# Reshaping a nanobody against a Mycoplasma acyl carrier protein

The starting design was a 120-residue nanobody, set against a largely helical, acidic face of an acyl carrier protein from Mycoplasma.

Target sequence: MNIKTEIIAALKKATKIKITENTKISELGIDSLDLMDLIMEAEGKIGSELSDDVITSLKEKTVKDIIEEFEKIAK

Starting nanobody: DVQLVESGGGLVQPGGSLRLSCAASGDISSIVRTGWYRQAPGKQRELVATIYSDGRTRYADSVKGRFTISRDNAKNTVYLQMNSLRPEDTAVYYCNAIAARYDVFFESYWGQGTLVTVSS

The predicted pose of the binder on its target:
């Protein structure tokens, strides 16, 4: 399964806002609990967990950045 | 604010067991993930085990089958049961909690660390 495709699909399901790779996480109109649910689902499929410093920095990141973080831990 | 206090570290022989405790206080209702990290001398800190507020757990490959993370909600305490300990498990073990805040903000809290030494 392609991680990029899965993350984008999950985000599109979670928000009505048009998203691109450059869309900021803070602009999605979702809250922390929604974001954590997405993270937990992605981690479950990958079998690895994001570190705390990645999670606490997400508010400053884009869709592209979160995809890259998940791709790093998928190896 | 969330305050975390670790305990249970010590010196143990290879093959032995230890149970680490992480007691949480403060704004604990906002915690969505608690985990254990460890840092050996000269190495980067690594994530060892996590438990989410929904009870889901994950483990680093190096500890699967030997370590178990669990939570006692009545005591607001997360445990790390470490069995079949090896010299390479020697490290300072840190408890970490991630709290959910407004919007998409998360805050991370750390305990002081507890030393585990595995040596004959």
């Amino acid at each position: 399964m392609n991680i990029k495709t899965e993350i984008i699909a999950a985000l599109k399901k979670a928000t009505k806002i048009k998203i691109t790779e450059n869309t900021k996480i803070s602009e999605l109109g979702i809250d922390s609990l929604d974001l954590m649910d997405l993270i937990m689902e992605a981690e479950g499929k990958i079998g690895s967990e994001l570190s705390d410093d990645v999670i606490t920095s997400l508010k400053e990141k884009t869709v592209k950045d979160i995809i890259e973080e998940f791709e790093k831990i998928a190896k | 604010d969330v305050q975390l206090v670790e305990s249970g570290g010590g010196l143990v022989q290879p093959g032995g067991s230890l149970r680490l405790s992480c007691a949480a206080s403060g704004d604990i209702s906002s915690i969505v993930r608690t985990g254990w990290y460890r840092q050996a001398p000269g190495k980067q800190r690594e994530l060892v085990a996590t438990i989410y507020s929904d009870g889901r757990t994950r483990y680093a490959d190096s500890v699967k089958g030997r370590f178990t993370i669990s939570r006692d909600n009545a005591k607001n305490t997360v445990y790390l049961q470490m069995n079949s300990l090896r010299p390479e498990d020697t490290a300072v073990y840190y408890c970490n909690a991630i709290a959910a805040r407004y919007d998409v903000f998360f805050e991370s809290y750390w305990g002081q660390g507890t030393l585990v030494t595995v040596s004959s």

Residues are numbered sequentially along each chain, not by an antibody scheme. All structures here were computed, and every verdict on binding comes from a prediction rather than a measurement.

CDR1 and CDR2 lay over target M36 and M40, with the nanobody's R33 and R58 forming salt bridges to target E43 and E49, respectively. CDR3 placed V104 and F106 against a mostly hydrophobic patch around target L35, while framework residues Y37 and W110 met target D52. Each variant was made from the best design so far, called the template, and compared with it.

## Around the main contacts of the three loops

The Y59→F variant was predicted to leave the nanobody about as able to bind as before. Y59, in CDR2, had no lasting contact with the target, and the phenylalanine only grazed target E49. The missing hydroxyl apparently had little to do at the interface. The template stayed as it was.

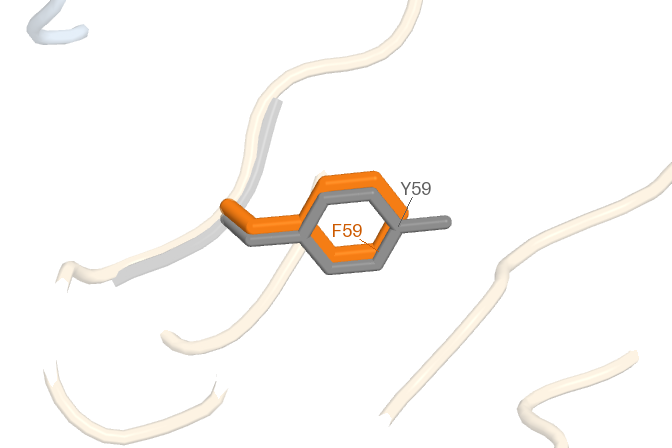
Y59→F, with no target residue near enough to draw; close-ups show the old side chain in gray, the new one in orange and target residues in blue. These views use one predicted model apiece and draw its polar contacts as dashes; the discussion ignores those that don't recur across predictions.

Relative to the template, R33→F made a far poorer predicted binder. This CDR1 arginine had formed a salt bridge with target E43 and a hydrogen bond to the backbone of target L50. A phenyl ring can do neither, which probably explains why the variant could not be placed reliably on the target. It was dropped.

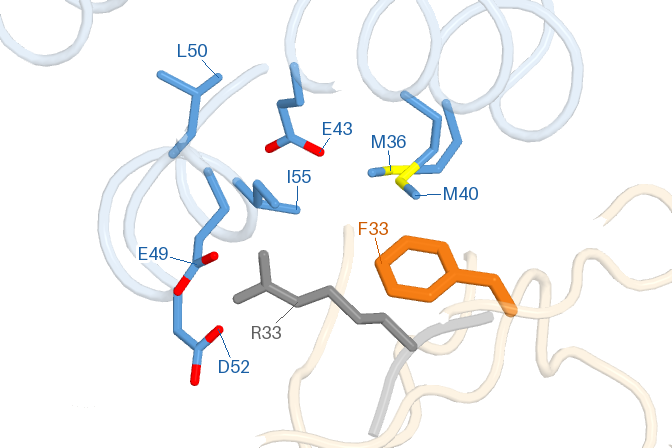
R33→F beside target M36, M40, E43, E49 and L50.

As I read the prediction, V104→Y was a loss for binding. The CDR3 valine had nestled among target I25, S26, I30, L35 and K59. Tyrosine kept most of these neighbors and added hydrogen bonds to the backbone of target G29 and I30, but it lost L35, and the nanobody's R56 lost its bond to the backbone of target M40. The ring may have been too bulky to seat well. Valine stayed.

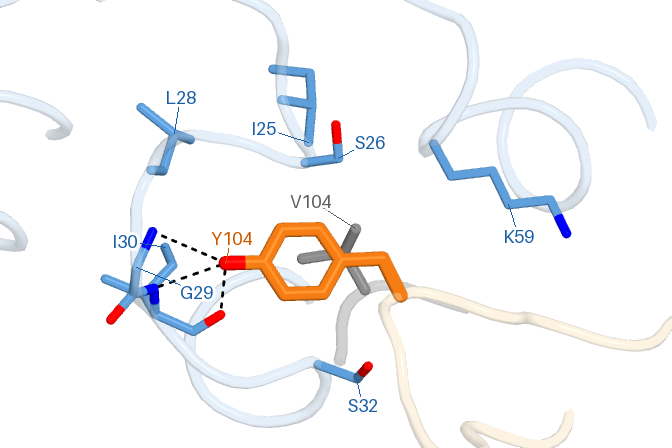
V104→Y among target I25, S26, G29, I30, S32 and K59.

Once D54→R was made, the modelled interaction was strengthened. The CDR2 aspartate had only brushed target M40, whereas arginine lay against target D37 and formed a salt bridge with it. Some hydrogen bonds shifted elsewhere, with the CDR3 backbone losing some of its links to target S32. Taking a negative charge away from an acidic surface plausibly helped, whatever the new bridge added. This variant became the template.

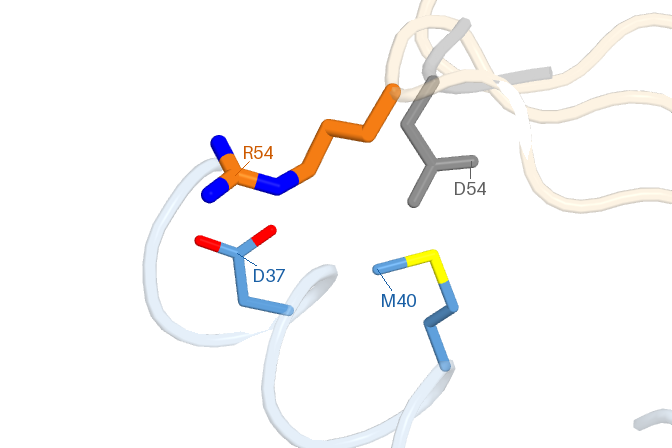
D54→R next to target D37 and M40.

The model's answer for F105→Q was improved binding. The CDR3 phenylalanine had rested on target K59, and glutamine made only light contact with K59 and S32. Its neighbors rearranged: the nanobody's D103 gained a salt bridge with target K59, the V104 backbone bonded to target S32, and F106 reached target L58, although V104 left target I25. The smaller, polar side chain may have let the loop settle differently. Q105 joined R54 in the template.

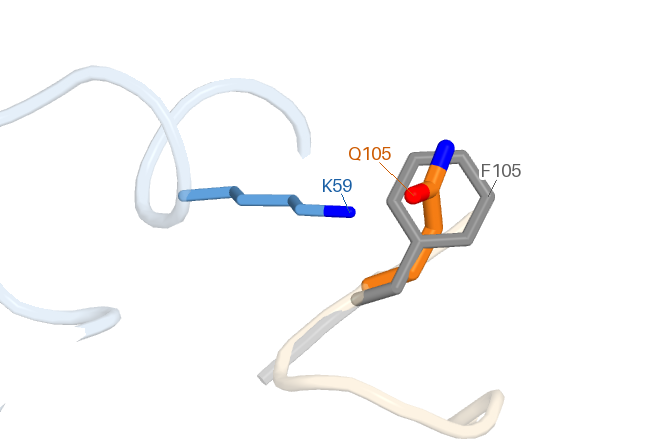
F105→Q alongside target K59.

## The methionine surface and its borders

Applied to this template, S30→M yielded an equivalent predicted binder. The CDR1 serine had made no consistent contact, while the longer methionine reached target L33. That is a reasonable hydrophobic pairing, but it brought no clear benefit here, and the variant was set aside.

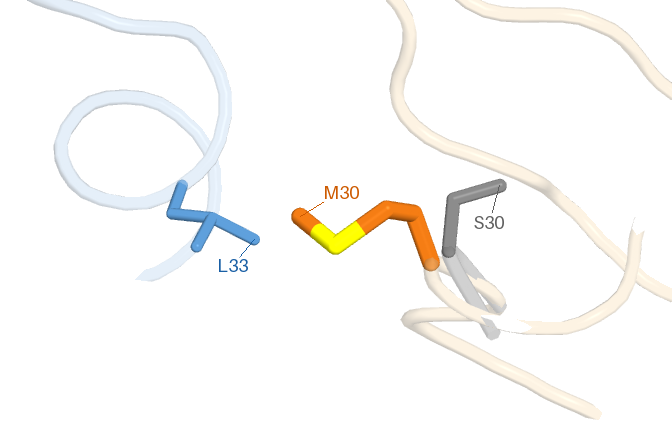
S30→M near target L33.

The Y52→S/F106→L variant was predicted to leave the nanobody much less able to bind. Y52, in CDR2, had covered target M36 and M40 and hydrogen-bonded to target E43; serine traded all that for a bond to target D37. F106 had spanned target S32, L35, M36, I55, T56 and L58, of which leucine kept only I55 and T56. Both changes gave up hydrophobic contact, so the loss could not be assigned to either alone. Neither was kept.

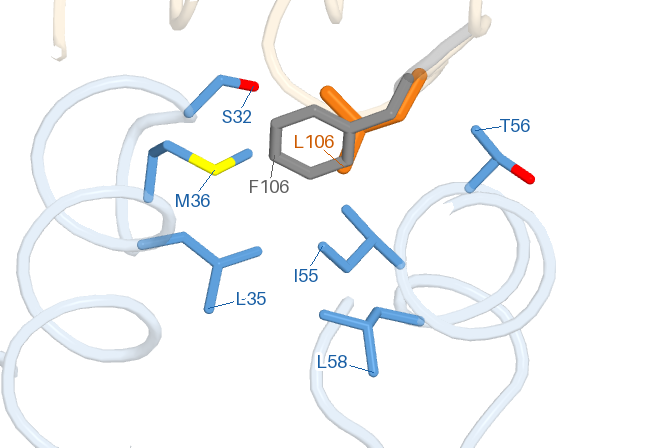
The F106→L change of this pair, with target S32, L35, M36, I55, T56 and L58.

Compared with the template, F106→E made a much poorer binder in the model. It put a carboxylate where the ring had filled the patch formed by target L35, M36, I55 and L58, and no dependable binding pose emerged. Burying a charge among nonpolar side chains is costly, and that was the likely trouble. Phenylalanine stayed.

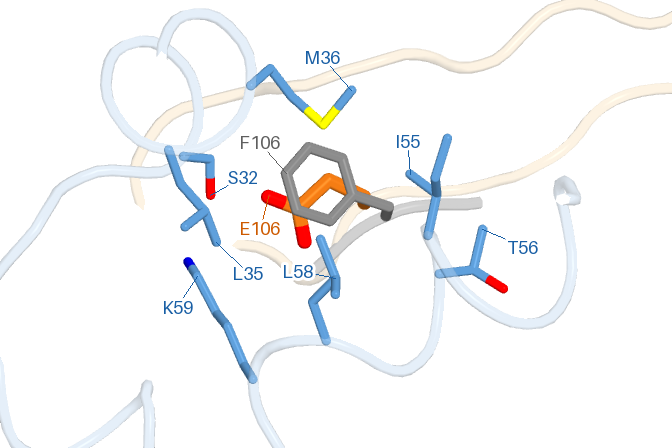
F106→E facing target L35, M36, I55, L58 and K59.

I read R33→L/I98→G as a large predicted loss for binding. In this template, the nanobody's R33 bridged both target E43 and E49 and bonded to the L50 backbone, while I98 in CDR3 leaned on target D52 and I55. Leucine removed the charge, glycine removed a side chain altogether, and the model could not settle on a pose. The result fitted the earlier R33→F outcome but did not isolate the role of I98. The pair was discarded.

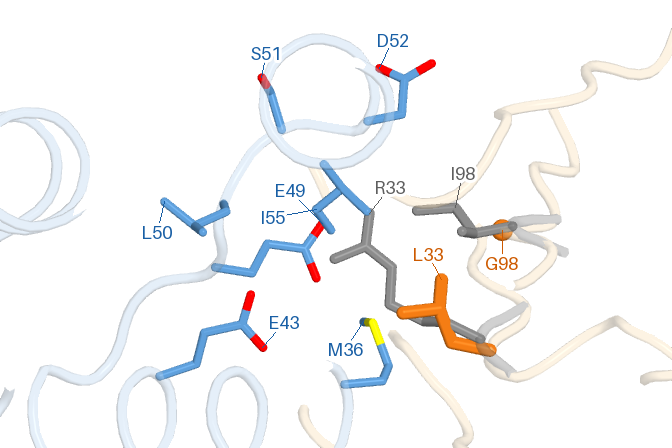
R33→L/I98→G laid onto the template's pose, near target E43, E49, L50, D52 and I55.

With S30→M/Y102→P in place, the predicted interaction was strengthened. The nanobody's M30 again met target L33, and the CDR3 proline skimmed target S32 just as the tyrosine had. V104 also gained contact with target L58. Since S30→M alone had made little difference on the same template, the proline seemed to matter, either by itself or together with the methionine. Its own contacts did not explain the gain, though proline restricts the backbone and may have steadied the loop. Both changes entered the template.

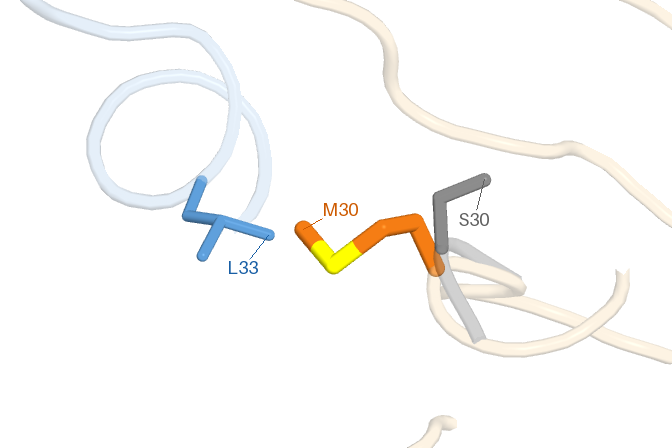
The S30→M change of this pair, beside target L33.

## Along CDR3 and CDR2

For V104→Y on the updated template, the model returned severely impaired binding. Valine now sat against target S26, L58 and K59, with its backbone bonded to target S32. Tyrosine reached target I25, L35 and the I30 backbone but gave up L58 and the S32 bond. Farther away, the nanobody's R33 lost its bond to target L50, and T50 lost its bond to target E49. The large ring appeared to nudge the whole nanobody out of position, and the variant was dropped.

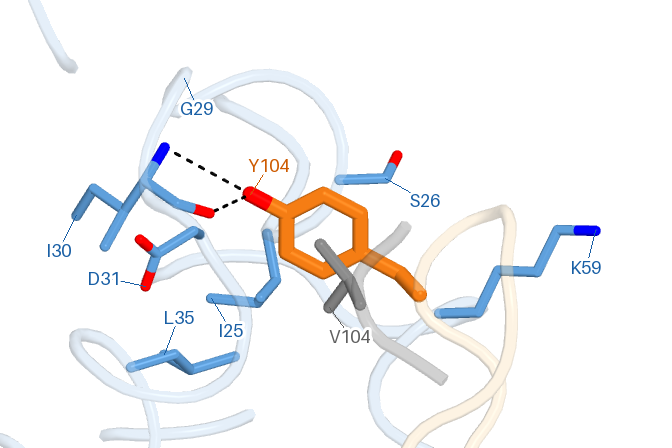
V104→Y among target I25, S26, I30, L35 and K59.

R56→A yielded a binder that was computed to match the template. The CDR2 arginine had lain on target M40 and formed a salt bridge with target E41, whereas alanine kept only a faint touch on M40. Losing the bridge had little apparent cost, perhaps because exposed charge pairs compete with water. The template kept its arginine.

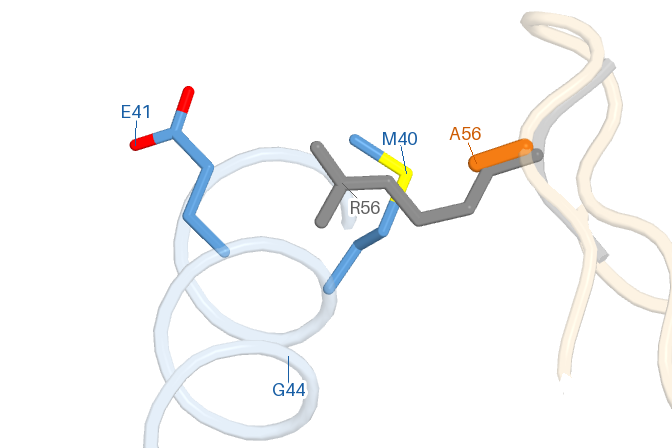
R56→A near target M40, E41 and G44.

The Y52→I/R101→Q variant was expected to be far less able to bind. Isoleucine still touched target M36 and M40, and added D37, but could not supply the tyrosine's hydrogen bond to target E43. In CDR3, glutamine preserved the backbone bond to target S32 while removing a positive charge. The nanobody's R33 and Y37 also lost their links to target E49. Either change could have been responsible, and neither was carried forward.

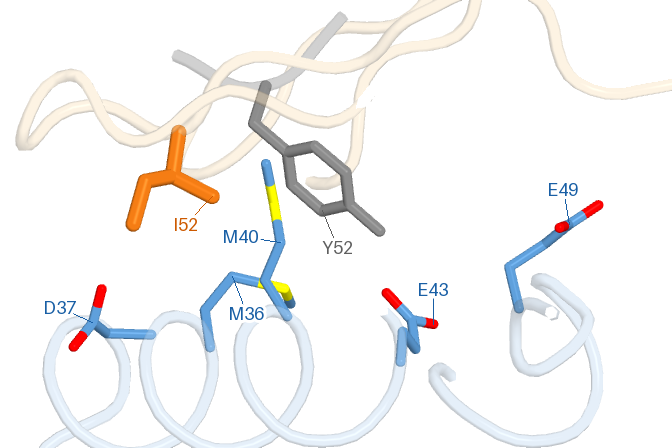
The Y52→I change of this pair, with target M36, D37, M40, E43 and E49.

Against the template, V104→F made a far weaker predicted binder. Phenylalanine touched target S26, D31, S32, L35 and K59 but left L58. The backbone bonds from nanobody positions 101 and 104 to target S32 disappeared, and F106 slipped off target T56. Because this ring has no hydroxyl, bulk looked like the problem it shared with tyrosine. Valine again stayed.

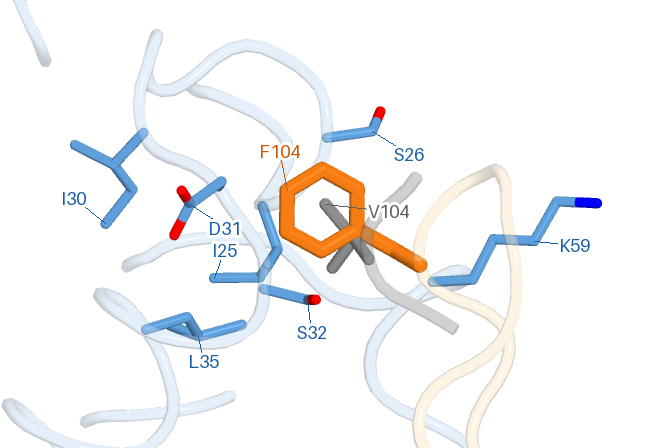
V104→F among target S26, D31, S32, L35 and K59.

By my reading of the model, D103→E was a non-event for binding. The CDR3 aspartate had formed a salt bridge with target K59, while the longer glutamate only brushed K59 and S32. That particular bridge seemed dispensable, at least with the negative charge retained. The template was unchanged.

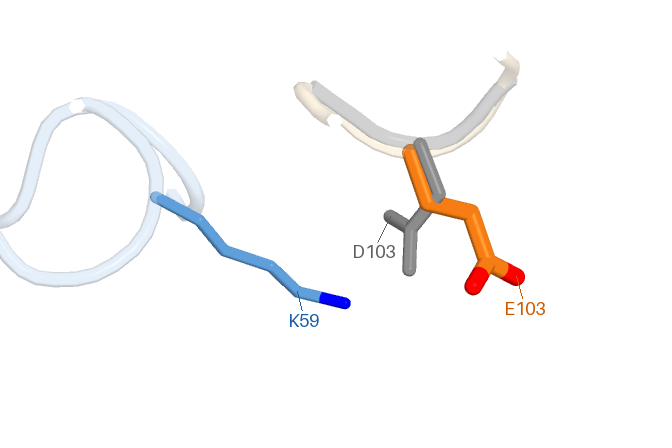
D103→E beside target K59.

After R54→N, the predicted interaction was preserved. The CDR2 asparagine gave up the salt bridge with target D37 and made only slight contact with target M40, much like the original aspartate. This suggested that the earlier gain at position 54 owed more to removing the negative charge than to forming the bridge. Arginine remained in the template.

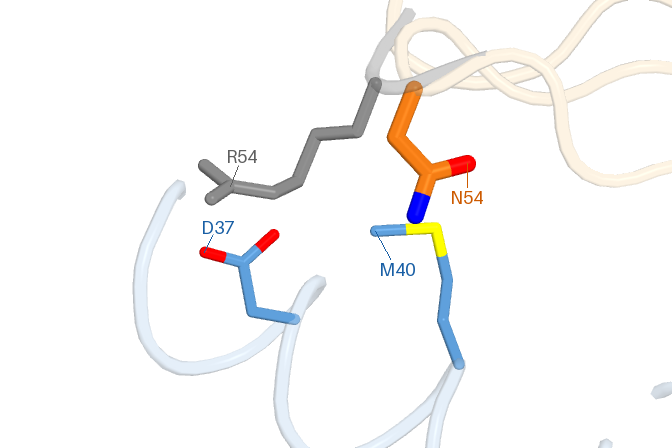
R54→N next to target D37 and M40.

## What this target wants from a binder

The best design overall carried S30→M/D54→R/Y102→P/F105→Q. It was predicted to bind far better than the starting nanobody, with a confidently modelled interface.

Final nanobody: DVQLVESGGGLVQPGGSLRLSCAASGDISMIVRTGWYRQAPGKQRELVATIYSRGRTRYADSVKGRFTISRDNAKNTVYLQMNSLRPEDTAVYYCNAIAARPDVQFESYWGQGTLVTVSS

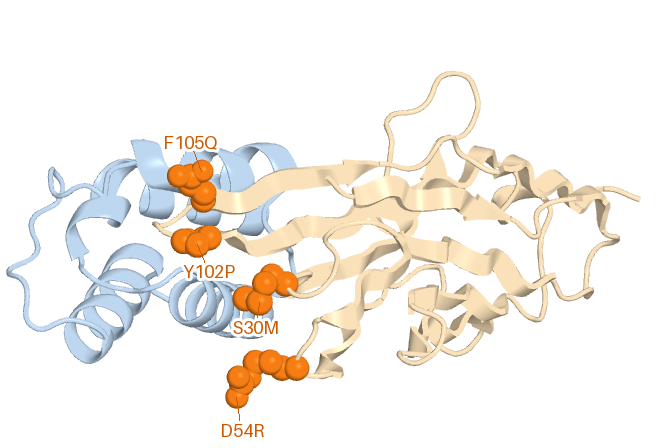
The whole final complex, with the target in pale blue, the nanobody in pale orange and the side chains that differ from the start as orange spheres.

The predictions favored arginine at nanobody position 33, facing target E43, E49 and the L50 backbone, and a large hydrophobic ring at 106, filling the patch around target L35, M36, I55 and L58. Position 104 did best with compact valine. Y52 over the target's methionines and I98 against target I55 also looked worth keeping, although each was changed only as part of a pair.

Around these anchors, the predictions favored a neutral or positive side chain at 54, glutamine over phenylalanine at 105, and proline at 102 in company with M30. Positions 56, 59 and 103 tolerated the changes tried, so a salt bridge in a model was no proof that it mattered. What the predictions advised against was a hydrophobic replacement for R33, an aromatic ring at 104, and an acidic side chain at 54 or 106.